Researcher: The target is thioredoxin from Actinomycetes: MATQTLTSQNFDEIVTGNDVVLVDFWADWCGPCKAFAPTFETSSEQHPDVVHGKVDTEAEQSLAAAANIRSIPTIMAFREGVLVFAQPGALPPAALEDLVSQVKGLDMDDVRKQLAEQEQQQQQS

The starting nanobody, numbered sequentially along its chain, is: QVQLVETGGGLVQPGGSLRLSCTASGFSVEEMNMTWYRQAPGKQRELVAVIFAVGNITNYTDSVRGRFTISRDNTKNMVYLQMNSLKPEDTAVYYCNVFGSSSWGQGTQVTVSS

Modelled complex:
Amino acid sequence: MATQTLTSQNFDEIVTGNDVVLVDFWADWCGPCKAFAPTFETSSEQHPDVVHGKVDTEAEQSLAAAANIRSIPTIMAFREGVLVFAQPGALPPAALEDLVSQVKGLDMDDVRKQLAEQEQQQQQS
Amino acid sequence: QVQLVETGGGLVQPGGSLRLSCTASGFSVEEMNMTWYRQAPGKQRELVAVIFAVGNITNYTDSVRGRFTISRDNTKNMVYLQMNSLKPEDTAVYYCNVFGSSSWGQGTQVTVSS
């Protein structure tokens, strides 16, 4: 499966409708983003069960702001509609493979429990 | 300049505990997914634990699950690995790193021996 373009109009549907979604936030002026693109495309061909979405941050400024994108490239991963990974910077091929494995291996009941505990701590601080 | 310095290793008896520390400089651990790896003599470096930037979600390799706990202190820009119920097979040099980085520090030696 090739990469697909994500926009403010389809982002929520794609992220909530698929088990694993990786997102590459990029822009045409960004050299490191363009250098990473082949790695991301190769991953999409090797993992057809994982959605590989791309967000053009110039075209989707409101989506990028809502996602709190402060630098590009930024890689995000969603599991069962839950954001579980976000990191600025490109990933080497081996690290992207590790990311796929880690996201697939998450116990989402445990993840949801951890996230609920973090929200309680932030409210009490 | 990005640097990661691991400390807290040592010699401990089986069943004992150690807390490893990782001091980061040149970047914020809060924004990054941080890892602990280990490498035993003659073996490949293996992932031990990860703490994701998002929600401080943690995950572990099966051999340490329930015994090790990864954490971070964003105000001190540090990452920790609390190791309990240590076993001889945990003997290794332990490294912290940013997820996906190939730039490794010196590491800290953990030796579990009776």
């Amino acid at each position: 499966m090739a990469t697909q373009t994500l926009t403010s109009q389809n982002f929520d549907e794609i992220v909530t409708g698929n088990d694993v979604v990786l997102v590459d936030f990029w822009a045409d002026w960004c050299g490191p983003c363009k250098a990473f693109a082949p790695t991301f495309e190769t991953s999409s061909e090797q993992h057809p069960d994982v959605v590989h979405g791309k967000v053009d941050t110039e075209a989707e400024q409101s989506l990028a702001a809502a996602a709190n994108i402060r630098s590009i490239p930024t890689i995000m991963a969603f599991r069962e509609g839950v954001l579980v990974f976000a990191q600025p910077g490109a990933l080497p091929p081996a690290a992207l493979e590790d990311l796929v494995s880690q996201v697939k291996g998450l116990d989402m009941d445990d993840v949801r429990k951890q996230l609920a505990e973090q929200e309680q701590q932030q409210q009490q601080s | 300049q990005v640097q990661l310095v691991e400390t807290g290793g040592g010699l401990v008896q089986p069943g004992g505990s150690l807390r490893l520390s990782c001091t980061a400089s040149g970047f914020s651990v809060e924004e990054m997914n941080m890892t602990w790896y280990r490498q035993a003599p003659g073996k490949q470096r293996e992932l031990v634990a990860v703490i994701f930037a998002v929600g401080n979600i943690t995950n572990y390799t099966d051999s340490v699950r329930g015994r090790f706990t990864i954490s971070r202190d964003n105000t001190k820009n540090m990452v920790y690995l609390q190791m309990n119920s240590l076993k001889p097979e945990d003997t290794a040099v332990y490294y912290c790193n940013v997820f996906g980085s190939s730039s490794w520090g010196q590491g800290t030696q953990v030796t579990v021996s009776s």

Modeller: All structures and binding effects here are computed, not measured.

Researcher: What does G100M do in the binder's CDR3?

Modeller: It is strongly disfavored by the calculation. The glycine only grazes target P92 and A95, and with methionine no reliable complex is predicted. There may be no room for a long side chain here.

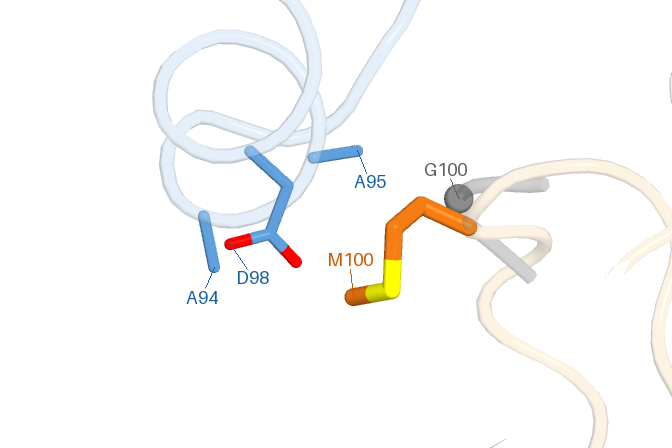
G100M near target A94, A95 and D98, with the old side chain gray, the new one orange and target residues blue. Dashes in these pictures mark polar contacts in a single prediction; the text goes by what most predictions agree on, which may be fewer bonds.

Researcher: And E31R in CDR1, together with F99N in CDR3?

Modeller: The pair is computed to be highly unfavorable, and the binding mode becomes uncertain. Binder E31 forms a salt bridge with target R70, while binder F99 rests against target F85, D98 and L99. One change sets like charges together and the other removes a hydrophobic ring, so either could be responsible.

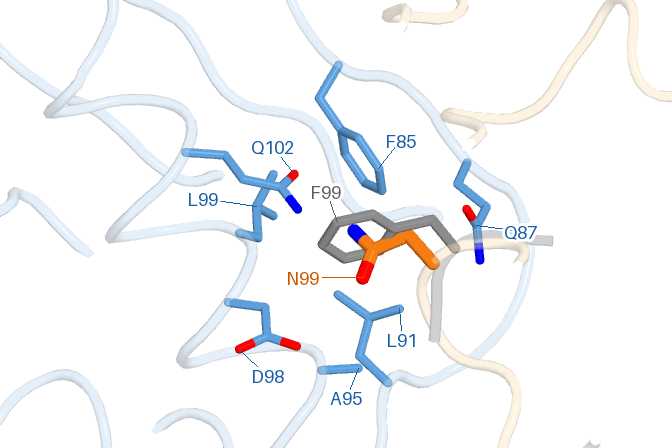
F99N with target F85, Q87, D98 and L99.

Researcher: What about F52L in CDR2?

Modeller: The calculation disfavors it heavily. The phenylalanine packs against F85 on a target strand, whereas leucine only brushes that residue and neighboring V84. Binder F99 picks up target L91, but that apparently cannot replace the aromatic contact.

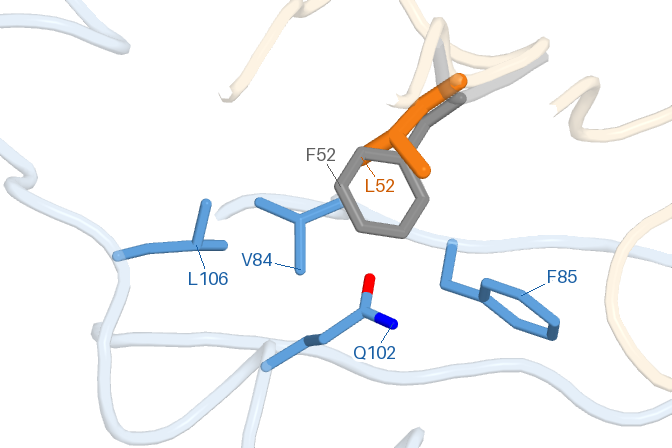
F52L with target V84, F85, Q102 and L106.

Researcher: How do F99L and S102E fare together in CDR3?

Modeller: They are favored, and this mutant becomes the template, the design that further changes build on. The leucine keeps the packing with target F85 and L99 and the backbone hydrogen bond to Q87, but leaves D98. Binder framework residues Y37 and L47 now meet that aspartate, Y37 with a hydrogen bond. The glutamate lies against target P92, where serine had no stable contact. A few CDR1 and CDR2 contacts disappear, and neither change can be credited alone.

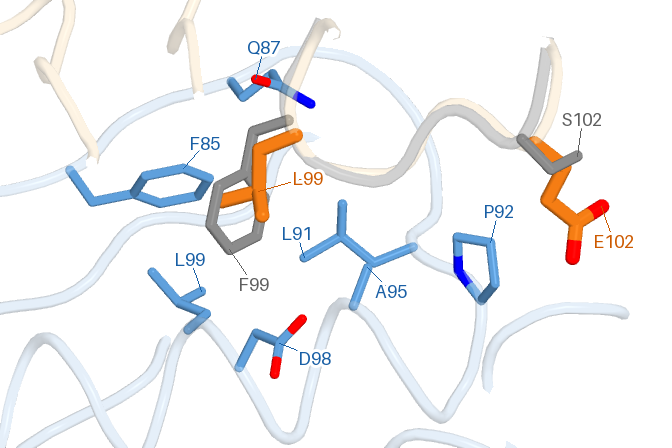
F99L and S102E with target F85, Q87, P92, D98 and L99.

Researcher: What happens with N56T in CDR2?

Modeller: It is computed to be unfavorable. Both side chains only skim target Q114 and Q118, so the contacts don't explain the loss.

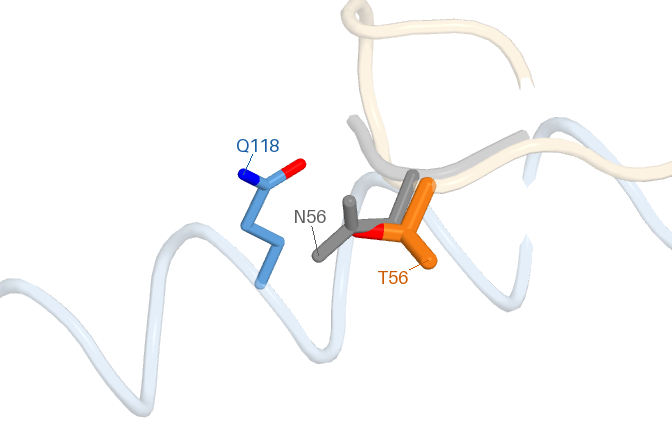
N56T beside target Q118.

Researcher: And N33R in CDR1?

Modeller: That is disfavored. The asparagine hydrogen-bonds to target Q87 and the backbone of A86. Arginine still packs on F85, but trades those bonds for a backbone bond to Q87 and a salt bridge with D98. Despite some gains elsewhere, binder Y37 and L47 lose their hold on D98, so the salt bridge seems to displace useful contacts.

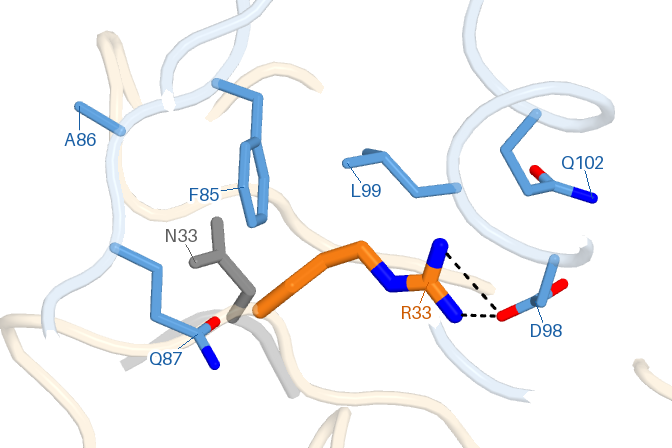
N33R with target F85, A86, Q87 and D98.

Researcher: What does N59I do in CDR2?

Modeller: It is strongly disfavored, with no dependable placement on the target. In the template, the asparagine hydrogen-bonds to both the side chain and backbone of target Q102, and packs against Q102 and L106. An isoleucine side chain cannot make such bonds.

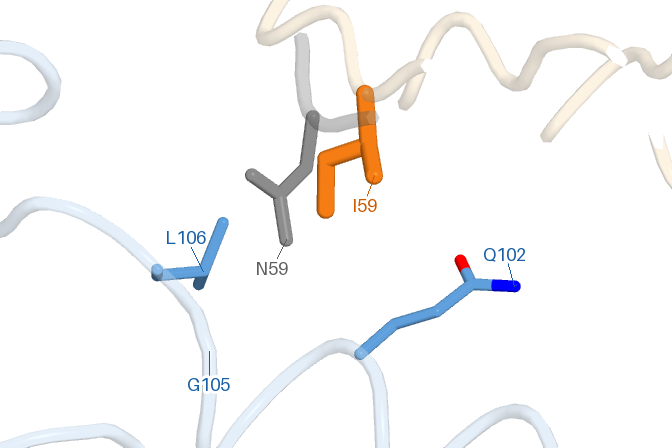
N59I with target Q102, G105 and L106.

Researcher: And N59L?

Modeller: Leucine is also computed to be very unfavorable, again without a reliable complex. It is close to asparagine in shape, which suggests that the polar amide is what matters beside target Q102.

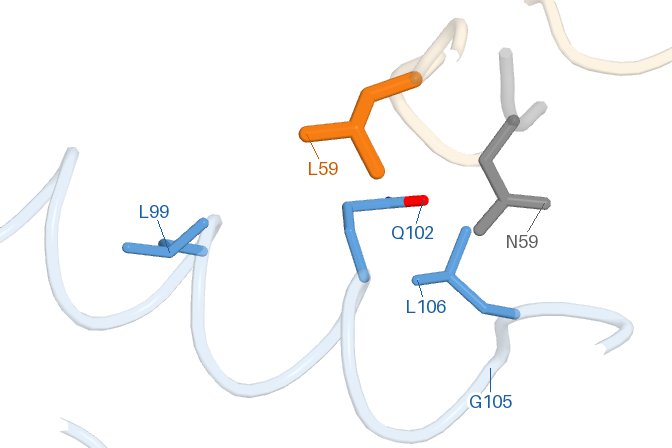
N59L with target L99, Q102 and L106.

Researcher: How does F52I come out?

Modeller: Heavily disfavored by the calculation. The template's phenylalanine reaches both F85 and L99 of the target, and with isoleucine the docking becomes uncertain. As with leucine, hydrophobicity alone seems insufficient.

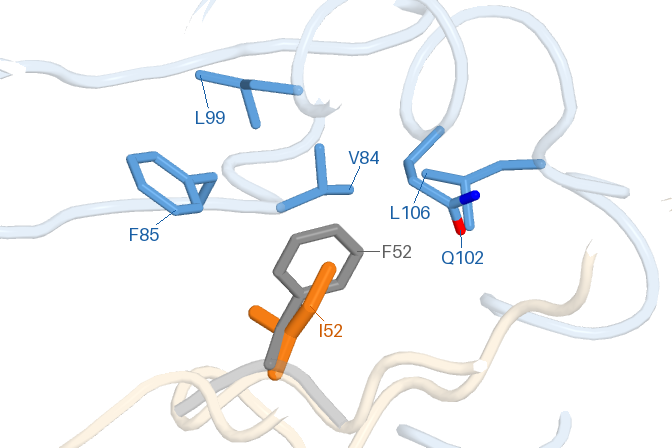
F52I with target V84, F85 and L99.

Researcher: What about I57L in CDR2?

Modeller: It is computed to be unfavorable. Leucine keeps the isoleucine's contacts with target V84, V111 and L115 and adds Q114, but binder F52 loses target L99. The different branching may shift the loop enough to loosen packing nearby.

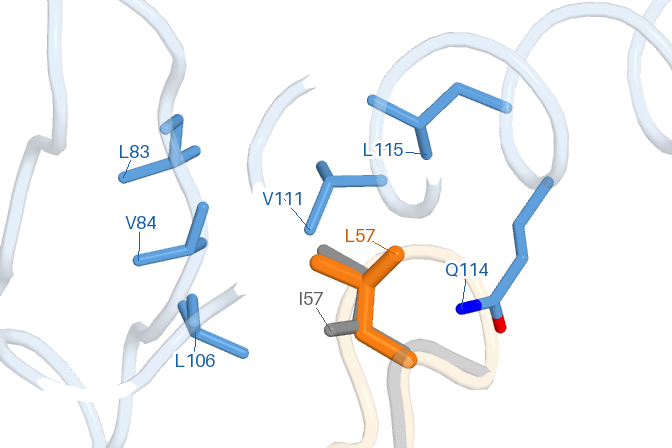
I57L with target V84, V111, Q114 and L115.

Researcher: And M32F in CDR1?

Modeller: The calculation strongly disfavors it. Methionine hardly reaches target Q87, while phenylalanine packs against Q87 and P88, and binder N33 and T58 gain hydrogen bonds. However, binder Y37 and L47 stop packing on target D98, and binder F52 leaves target L99. The ring may tilt the nanobody away from that helix.

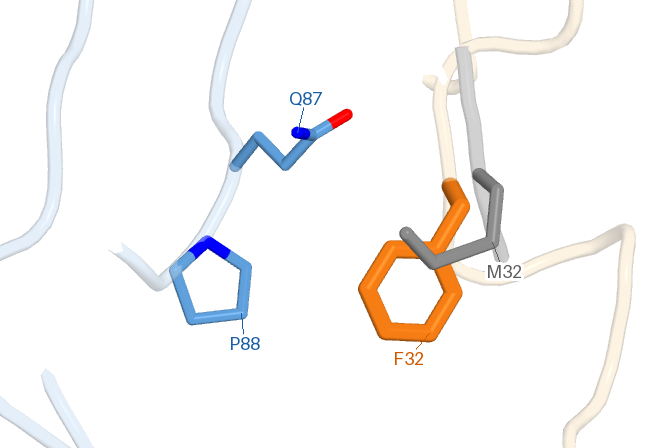
M32F with target Q87 and P88.

Researcher: What does F52V do?

Modeller: It is computed to be highly unfavorable and yields no trustworthy complex. Valine is probably too short to span target F85 and L99. With leucine and isoleucine also far behind, the broad aromatic ring looks important.

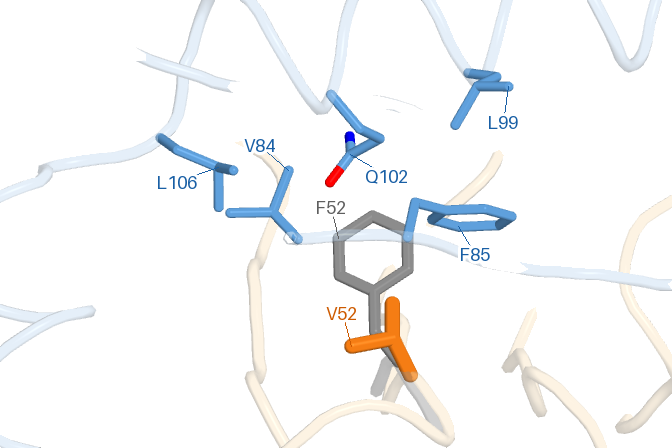
F52V with target V84, F85 and L99.

Researcher: How about N56E?

Modeller: It is disfavored. Glutamate stays in only glancing contact with target Q114 and Q118, like asparagine and threonine, so again the contacts offer no explanation.

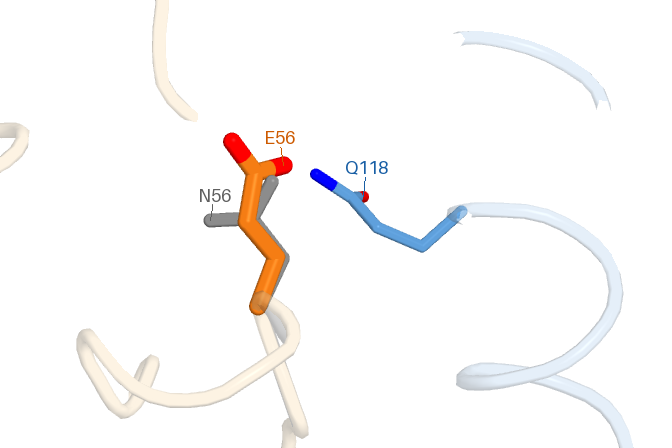
N56E beside target Q118.

Researcher: And G55L, next door in CDR2?

Modeller: That is favored by the calculation and becomes the new template. Glycine scarcely meets target L115 and Q118. Leucine packs against V84 and L115 and makes a backbone hydrogen bond to Q118, while binder I57 exchanges target V84 for Q114. The added side chain appears to fill a hydrophobic space between the target's strand and helix.

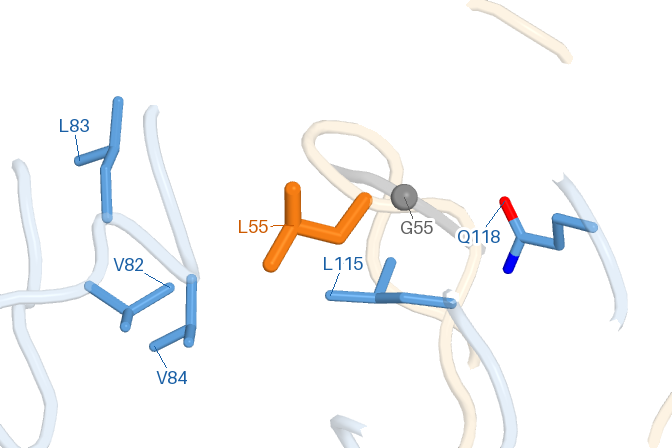
G55L with target V84, L115 and Q118.

Researcher: What happens with M32N?

Modeller: It is computed to be favorable, so the template now carries it too. Neither residue has a lasting contact with the target, and the interface doesn't account for the gain. A small polar residue may suit this loop better than methionine or phenylalanine, but that is conjecture.

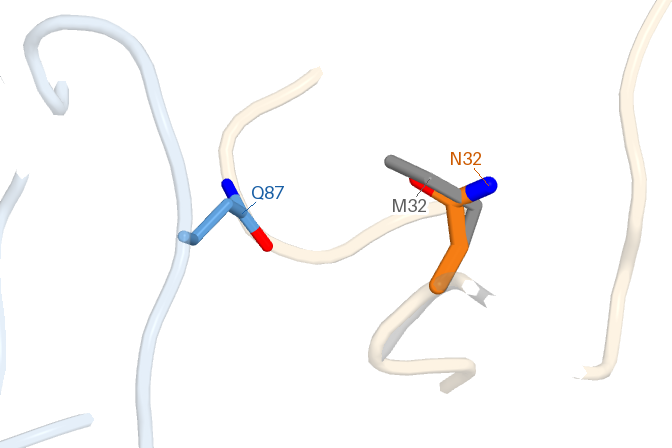
M32N near target Q87.

Researcher: What about N33M with I57V?

Modeller: Together they are strongly disfavored. Methionine packs on target F85 and Q102, but keeps only a backbone bond to Q87 in place of the asparagine's hydrogen bonds. Valine gains target L106 while losing V84 and L115. Among other shifts, binder L55 also leaves target V84, and binder F52 trades target L99 for V103. Lost polar bonds and thinner packing could both contribute.

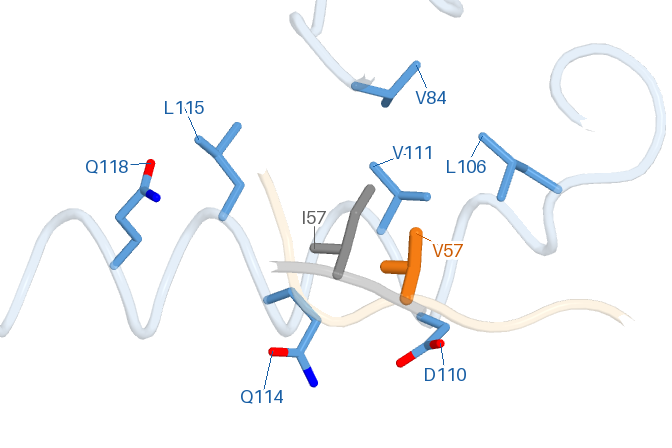
I57V with target V84, L106, V111 and L115.

Researcher: And L55Y with L99F in the binder?

Modeller: This mutant is computed to be very unfavorable. Tyrosine keeps target L115 but leaves V84, and its backbone hydrogen bond moves from Q118 to Q114. Phenylalanine adds target L91, A95 and D98, yet binder Y37 stops packing on D98 and binder V54 loses target L83 and A86. The larger rings may push their neighbors out of place, though their separate effects are unknown.

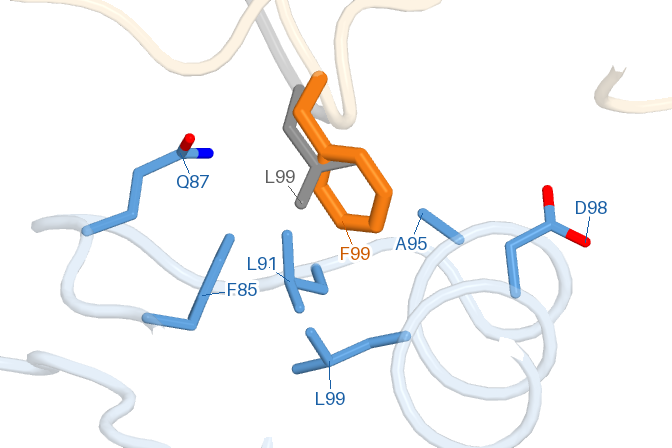
L99F with target F85, L91, A95, D98 and L99.

Researcher: Which design is best overall?

Modeller: The template with M32N, G55L, F99L and S102E. It is strongly favored over the starting nanobody, and its interface is predicted with confidence. Its sequence is: QVQLVETGGGLVQPGGSLRLSCTASGFSVEENNMTWYRQAPGKQRELVAVIFAVLNITNYTDSVRGRFTISRDNTKNMVYLQMNSLKPEDTAVYYCNVLGSESWGQGTQVTVSS

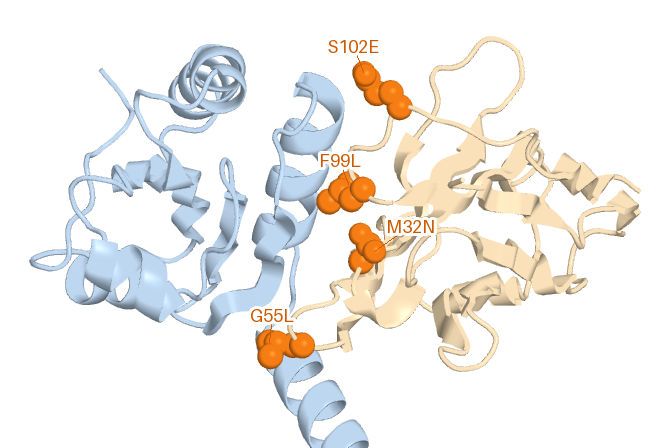
The whole final complex, with the target pale blue, the binder pale orange and the side chains that differ from the start as orange spheres.

Researcher: So what does this target want from a binder?

Modeller: The predictions favor hydrophobic cover over the target's L83 to Q87 strand and the adjoining helices. Aromatic F52 and leucine 99 of the binder both meet target F85 and L99. Binder V54 lies along the strand, while L55 and I57 join target V84 to L115.

Around that core, they favor neutral hydrogen-bonding side chains: binder N33 for target A86 and Q87, N59 for Q102, T58 for Q114 and framework Y37 for D98. Asparagine is also preferred at binder 32 and 56, for unclear reasons. Binder E102 sits on target P92, though its own contribution is unresolved.

The calculations argue against aliphatic replacements for binder F52 or N59, arginine at 33, leucine at 57, and bulky residues such as phenylalanine at 32 or methionine at 100. A new contact tends to be a poor trade when it loosens the packing on target D98 and L99.